# Substitutions in a minibinder against diaminopimelate epimerase

The target was diaminopimelate epimerase from Bacteroidota.

Target sequence: MKISFYKYQGAGNDFIMLDGFSTSYDSGLDHRVVAALCDRRFGVGADGLIIINPLEELLDFEMLYYNADGKPGSMCGNGGRCAFQFARDLRIISDRSEFLATDVHEAFLHDDGNISLKMSDVKQVERLDARTFVVDTGSPHFVRIVDDIDAVDVFREGRAIRYSDAYKEKGINVNFIEILSDRIRIATYERGVEDETLACGTGVTASALVSMELNLLNGKIRVEAKGGTLFVEAERNTGNGQYVSVWLTGPAVKTFEGTIETEDIQRS

Starting minibinder: MAETYRFSRRTPPPGLRITVTISIEQAEETIAYARENGIDSPLFPEDLEALEALVESLRARGETSVEFPDAER

Co-folded model of the target and the binder:
């Protein structure tokens, strides 16, 4: 079997993209084949793999996401923007879309080429202590405010929290943030990757909401990750502490393409 | 000419074959993004310097893209 693939990146987080409109992926993919494709030494190399599929509904497409280990993953904000841009490049959509990625997500294109992706509502920002928060954006995020993010050993400290008794079974993404007068700097140890990533869109979202909870930043919040700059906007419902109309804005760019030949890319 | 871009990987697993195509425009956008953001980690399967050398070679020859089959079969 010979299949066309496409590489996209959003804020340094890269994905193998498969066109489910041209080839059916109804039964999903063998996780070992996905992991081999995502391998940076022997495969294409990526943080994950995304398939966009047609739907028989009014929504424009379905987004299926696989972590680099080949297992299905949670909705990824960088991946969602990449899926939107890929759907545009395939001419399935133009400059706005509603699509399914577990939940329904809305996205639109800005004049500057950035993409806004509507994220899930967030029920609350849970404060554990003066500098520590937990936020569920659709995936769980631990957020720790630090004075100097460049002094943090993100891998070692992130791993210690990730595999602590509180989080070892279900896992959690660990975000270290430095809140400045006009922006946030972030570094994330990402669950499922089990290492620091260049950017985590849901971690960026969680971290911006923490700054809003503390009344430190508002409006269109600039968040600087190692892989690029993202922006977050949300509305706080002061009556219940919920965050709604949560938008994540950032880049998504095609980098290259190619073909894959394999006997076992599809299950059954 | 494929002298400036090389996969740093060994032979892929049996039953898996990968061919990569890149345009000069795609390579330049990747390089510009990586430089602007201070990214040293590859967004491409090769390092950034190899990608820059590929772009320079393609421009010198008046070419706009290159295909890299998995030649180590």
């Amino acid at each position: 079997m010979k299949i066309s693939f496409y590489k996209y990146q959003g804020a340094g987080n890269d994905f193998i993209m498969l066109d489910g409109f041209s080839t059916s992926y109804d039964s999903g993919l063998d996780h070992r084949v996905v992991a081999a494709l995502c391998d940076r030494r022997f495969g294409v190399g990526a943080d994950g793999l995304i398939i966009i599929n047609p739907l028989e509904e009014l929504l424009d497409f379905e987004m299926l996401y696989y972590n680099a280990d080949g297992k299905p993953g949670s909705m990824c904000g960088n991946g969602g923007r990449c899926a939107f841009q890929f759907a545009r490049d395939l001419r399935i959509i133009s400059d706005r879309s509603e699509f399914l990625a577990t939940d329904v997500h809305e996205a639109f294109l800005h004049d500057d080429g950035n993409i806004s992706l509507k994220m899930s509502d967030v029920k609350q920002v849970e404060r554990l202590d003066a500098r520590t928060f937990v936020v569920d954006t659709g995936s769980p995020h631990f957020v720790r405010i630090v004075d100097d993010i460049d002094a943090v050993d993100v891998f070692r400290e992130g791993r210690a929290i990730r595999y602590s008794d509180a989080y070892k079974e279900k896992g959690i993404n660990v975000n270290f943030i430095e809140i400045l007068s006009d922006r946030i700097r972030i570094a994330t140890y990402e669950r499922g990757v089990e290492d620091e990533t260049l950017a985590c869109g849901t971690g960026v979202t969680a971290s911006a909401l923490v700054s809003m909870e503390l009344n430190l930043l508002n409006g269109k919040i600039r968040v600087e990750a190692k892989g690029g700059t993202l922006f977050v906007e949300a509305e706080r419902n002061t009556g219940n502490g919920q965050y709604v109309s949560v938008w994540l804005t950032g880049p998504a760019v095609k980098t290259f393409e190619g073909t894959i030949e394999t006997e076992d890319i599809q299950r059954s | 000419m494929a002298e400036t871009y090389r996969f740093s990987r060994r032979t892929p697993p049996p039953g898996l074959r990968i061919t990569v195509t890149i345009s000069i425009e795609q390579a330049e956008e990747t390089i510009a993004y990586a430089r602007e953001n201070g990214i040293d980690s590859p967004l491409f399967p090769e390092d950034l310097e190899a990608l820059e050398a590929l772009v320079e070679s393609l421009r010198a020859r008046g070419e706009t893209s290159v295909e890299f089959p998995d030649a180590e079969r």

All structures and outcomes described here were predicted computationally and judged at the binding interface, not measured.

## 1. T19L and F44L

Binder T19, on strand 2, made a backbone hydrogen bond with target T259, while binder F44 reached from a loop to target F256. The mutant scored far below the starting design. It could not be placed reliably on the target, so there were no new contacts to interpret. Leucine may have suited the strand less well than threonine, or fitted F256 less well than a ring.

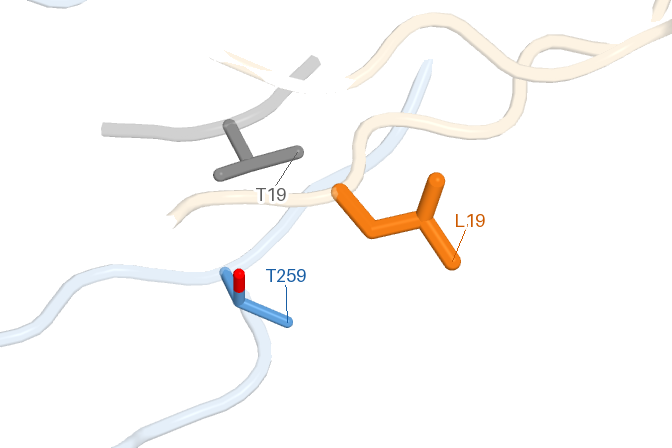
T19L overlaid on the earlier pose near target T259, with the old side chain gray, the new one orange and the target blue. Here and below, any dashes link polar atoms that lie close in one sampled model; some don't hold up in repeat predictions, and the text doesn't count them.

## 2. T19S and T21V

Binder T19 and T21 paired through their backbones with target T259 and E257, respectively. Computed binding went down sharply, and the binder's position became uncertain. Both mutants that removed the β-branched T19 fared badly, suggesting that its shape supported the strand, although it was never changed alone.

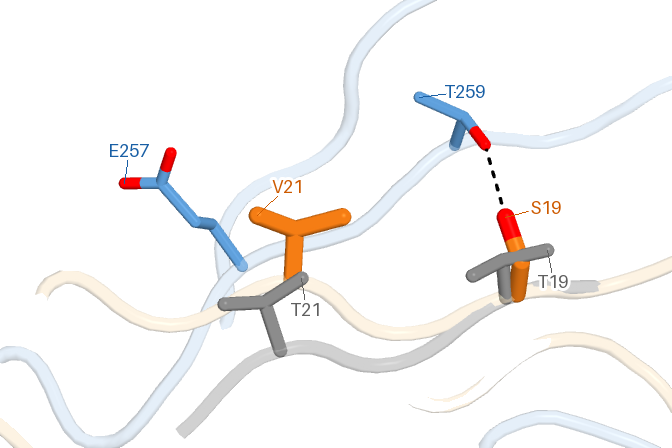
T19S and T21V beside target E257 and T259.

## 3. R9F and L16R

Binder R9 only grazed target R41, whereas binder L16 rested against L37 in a target helix. These substitutions were expected to reduce affinity greatly. No dependable binding mode emerged. A charged arginine facing a hydrophobic leucine was a plausible cause, but R9F may have contributed.

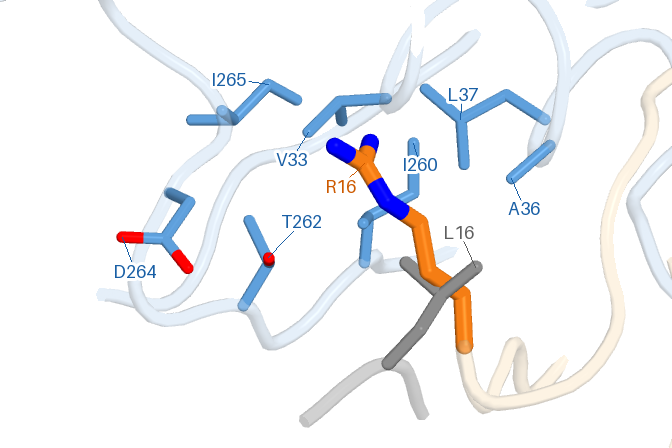
L16R overlaid on the earlier pose, among target residues including A36, L37, I260 and T262.

## 4. Q26E and E29Q

On the binder's first helix, Q26 lay against target T255, and E29 brushed target V253. This mutant scored above the starting design and became the current lead, carrying both substitutions forward. Binder E26 kept the T255 contact and added packing and a salt bridge with target K254, while Q29 remained peripheral. The new charge pair probably outweighed repulsion from nearby target E257, though the substitutions were not tested separately.

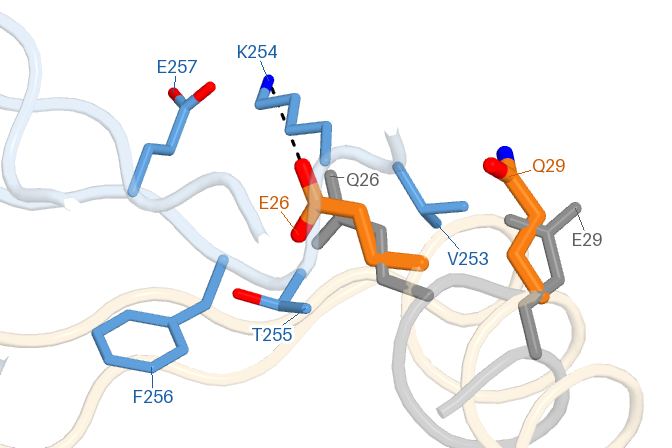
Q26E and E29Q alongside target V253 through E257.

## 5. E26D and Y33R

Binder E26 held the salt bridge to target K254. Binder Y33, on the same helix, contacted target Q9 and P251 and hydrogen-bonded to the backbone of target G227. Computed binding fell far below that of the current lead. D26 preserved the salt bridge, but R33 exchanged the tyrosine's contacts for one with target V253. Losing the ring therefore seemed the likelier problem, and a new salt bridge from binder R17 to target E261 did not compensate.

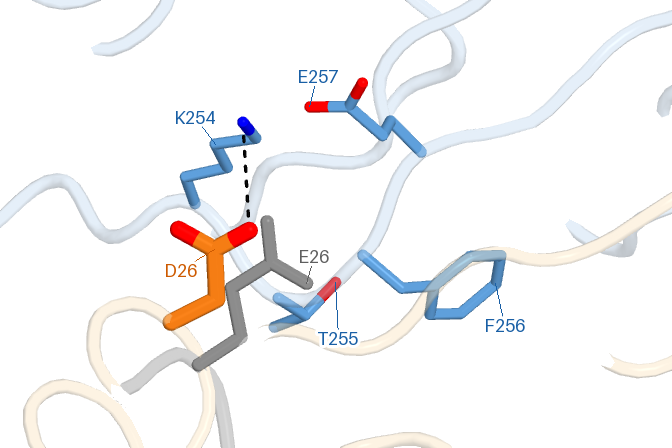
E26D near target K254, T255, F256 and E257.

## 6. I18W and I22M

Binder I18 nestled among target F5, G43 and V44, while binder I22 only skimmed target F256. The pair scored far below the current lead, and the prediction settled on no convincing complex. Tryptophan may have been too bulky for that hydrophobic patch, and both substitutions removed β-branched residues from the pairing strand.

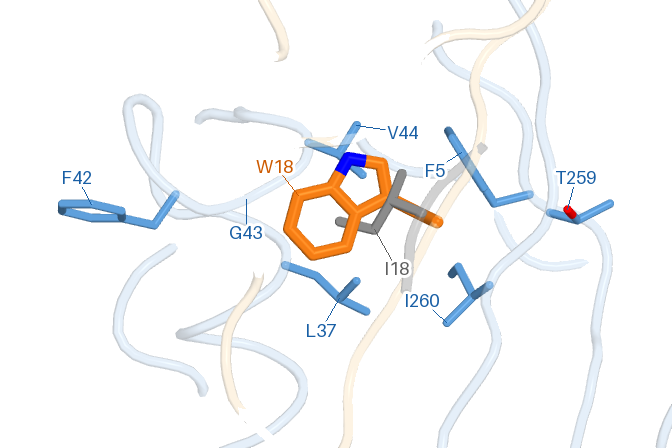
I18W among target residues including F5, G43, V44 and I260.

## 7. P12D and E26I

Binder P12 sat in a loop at the margin of target F42, and binder E26 contacted target K254 and T255. Computed binding went down steeply. I26 still touched both residues but could not form the salt bridge, while D12 stayed marginal. The lost charge pair may have mattered in this pose, as may exchanging a rigid proline for an acid.

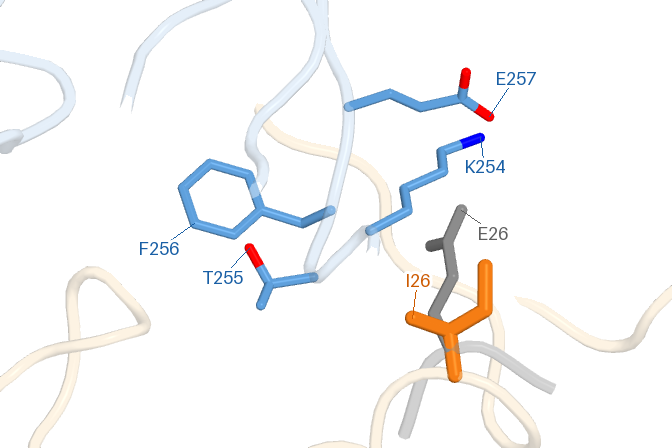
E26I with target K254, T255, F256 and E257.

## 8. T11S and V66K

Binder T11 made glancing contact with target F42, and binder V66, on strand 3, had no lasting contact with the target. The mutant scored about level with the current lead, and neither substitution was kept. S11 and K66 were as uninvolved as their predecessors, which probably explained the indifference.

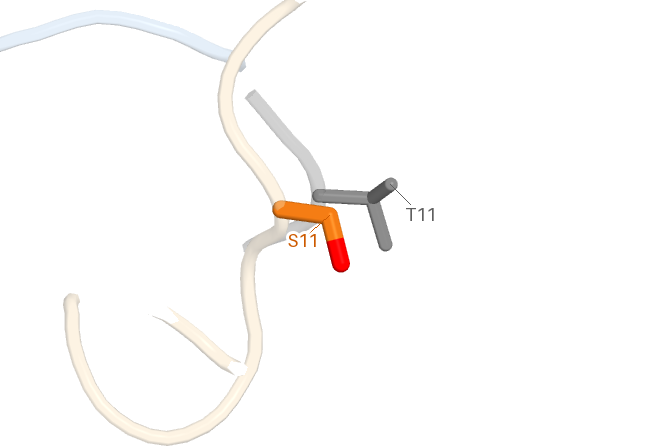
T11S, with no target residue near enough to be drawn.

## 9. F7R and Y33E

Binder F7 leaned on target V44 and F256, while binder Y33 engaged target Q9, P251 and G227. A large reduction in affinity was predicted. The binder no longer had a well-defined placement. Replacing aromatic rings with charges likely disrupted packing, although the cost could not be divided between the two sites.

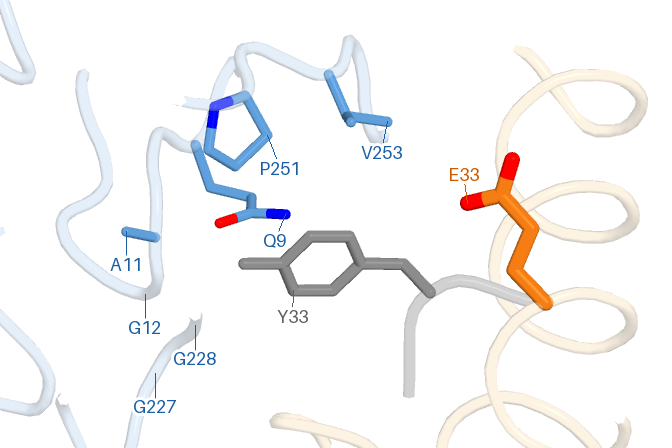
Y33E overlaid on the earlier pose, near target residues including Q9, G227 and P251.

## 10. F7Y and P12A

Binder F7 contacted target V44 and F256, and binder P12 scarcely reached target F42. Computed binding was essentially unchanged, so the current lead stood. Y7 stayed against V44 and hydrogen-bonded to its backbone but no longer packed against F256, perhaps an even trade. A12 remained marginal, suggesting that proline was not essential there.

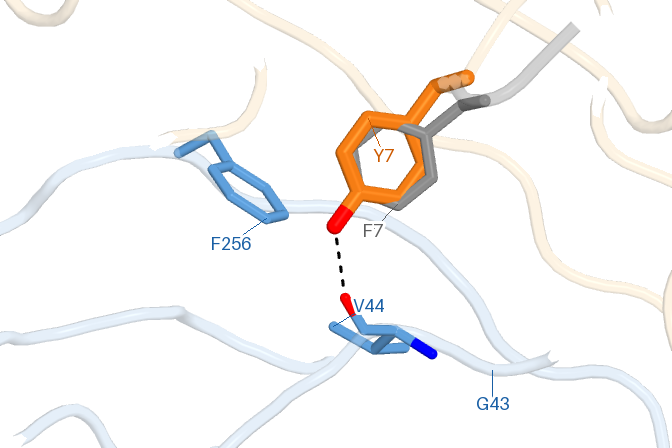
F7Y beside target G43, V44 and F256.

## 11. V20T and Y33L

Binder V20 sat against target F256, and binder Y33 spanned target Q9, P251 and G227. The mutant scored far below the current lead. T20 still met F256, but L33 retained only Q9, and binder R10 replaced binder P13 against target F42. Either a polar hydroxyl beside F256 or the loss of the tyrosine's reach and hydrogen bond could have been responsible.

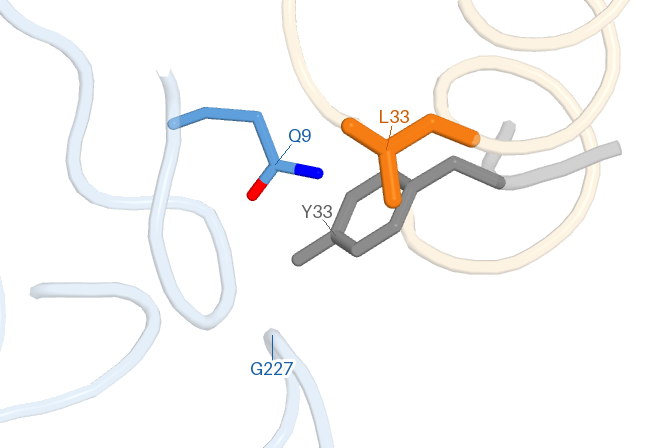
Y33L near target Q9 and G227, with the earlier binder overlaid on the new pose.

## 12. P14S and T21I

Binder P14 had no persistent target contact, while binder T21 paired with the backbone of target E257. Computed binding went up, and the mutant became the current lead with both substitutions.

S14 packed against target F42 and hydrogen-bonded to its backbone. I21 kept the strand pairing and added packing against target E257 and G258. The pose shifted, bringing binder T11 onto F42 and binder L16 onto target T262, while binder E26 left target K254 and T255. That salt bridge was evidently dispensable in the new arrangement. Serine may have freed the loop and isoleucine enlarged the strand's nonpolar surface, but neither could be credited alone.

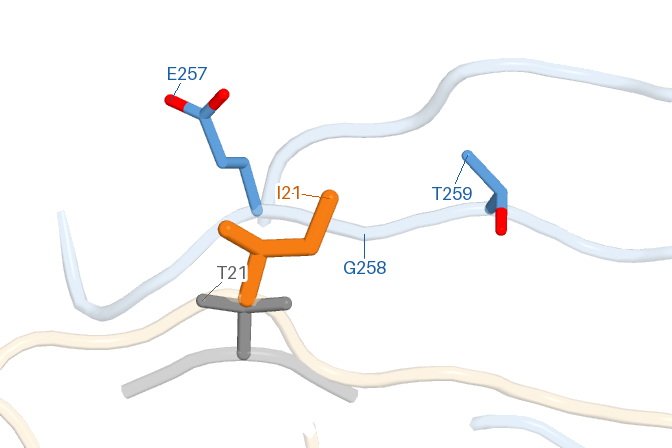
T21I alongside target E257, G258 and T259.

## 13. T11F and A71L

Binder T11 and A71 both touched target F42, and T11 also hydrogen-bonded to its backbone. The substitutions were expected to enhance affinity, and both joined the current lead. F11 and L71 each packed against F42, the threonine's hydrogen bond disappeared, and binder R10 gained a salt bridge with target E263. Binder L16 drew away from target T262 and I265. Larger hydrophobic side chains probably covered F42 well enough to help offset those losses.

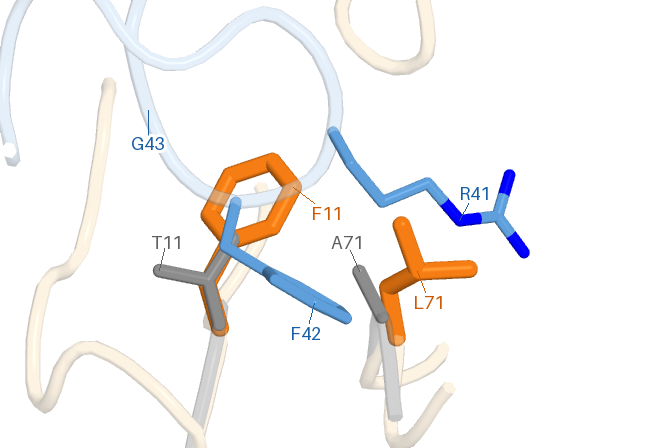
T11F and A71L around target R41, F42 and G43.

## 14. S14D and E72G

Binder S14 held target F42 through packing and a hydrogen bond, whereas binder E72 merely brushed it. Against the current lead, computed binding dropped substantially. D14 left F42 and only grazed target D264, and G72 made no stable contact. Binder P13 also lost F42, and binder R10 and G15 lost their bonds to target E263. Aspartate may have displaced the loop because its charge suited neither F42 nor the acidic target residues nearby, although glycine's flexibility could have contributed.

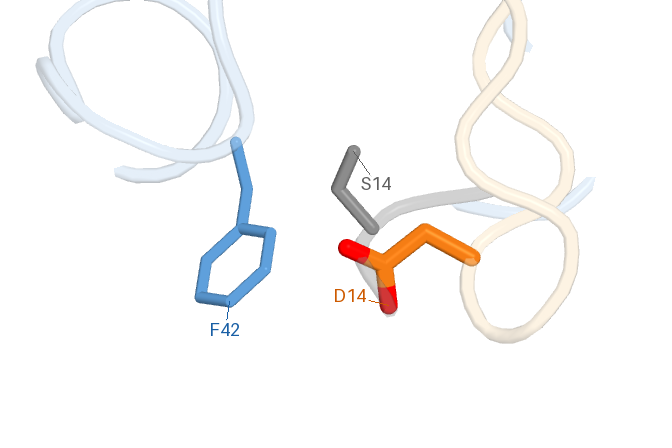
S14D beside target F42.

## 15. L16Y and F44M

Binder L16 lightly touched a patch that included target A36, L37 and I260, and binder F44 rested on target F256. This mutant scored far below the current lead and was set aside. Y16 packed against target A36, L37, G43, I260, T262 and R267, but M44 disengaged, and the salt bridge between binder R10 and target E263 was lost. Broader contact at position 16 was not enough, perhaps because the ring at 44 mattered more or because tyrosine crowded its surroundings.

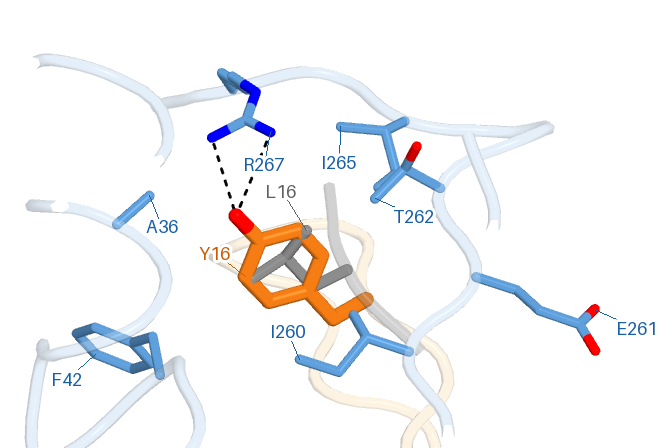
L16Y among target residues including A36, I260, T262 and R267.

## The final design and what the predictions favored

The best design was mutant 13, which carried T11F, P14S, T21I, Q26E, E29Q and A71L. It scored far above the start, with a confidently predicted interface.

Final sequence: MAETYRFSRRFPPSGLRITVIISIEEAEQTIAYARENGIDSPLFPEDLEALEALVESLRARGETSVEFPDLER

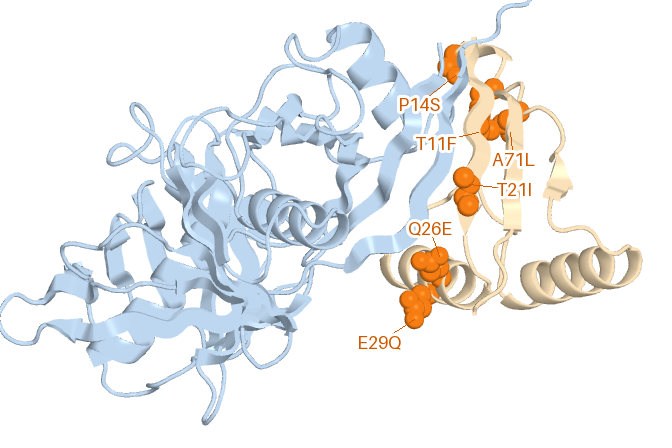
The whole final complex, with the target pale blue, the binder pale orange and side chains that differ from the start as orange spheres.

The predictions favored a binder strand whose G15, R17, T19 and I21 paired with the backbones of target E263, E261, T259 and E257. Branched hydrophobic side chains accompanied that pairing: binder I18 against target F5, V44 and I260, and binder V20 and I22 against target F256, which binder F44 also covered. Target F42 was best served by hydrophobic residues at binder positions 11, 13 and 71, with a small, neutral serine at 14. Binder R10 and R17 complemented target E263 and E261, whereas the salt bridge from binder E26 depended on the pose.

Because substitutions came in pairs, the cautions were tentative. The predictions favored keeping aromatic rings at binder positions 7, 33 and 44 and threonine at 19, while avoiding bulky replacements at 16 and 18, a polar residue at 20, and acids at 12 and 14 in the loop facing target F42.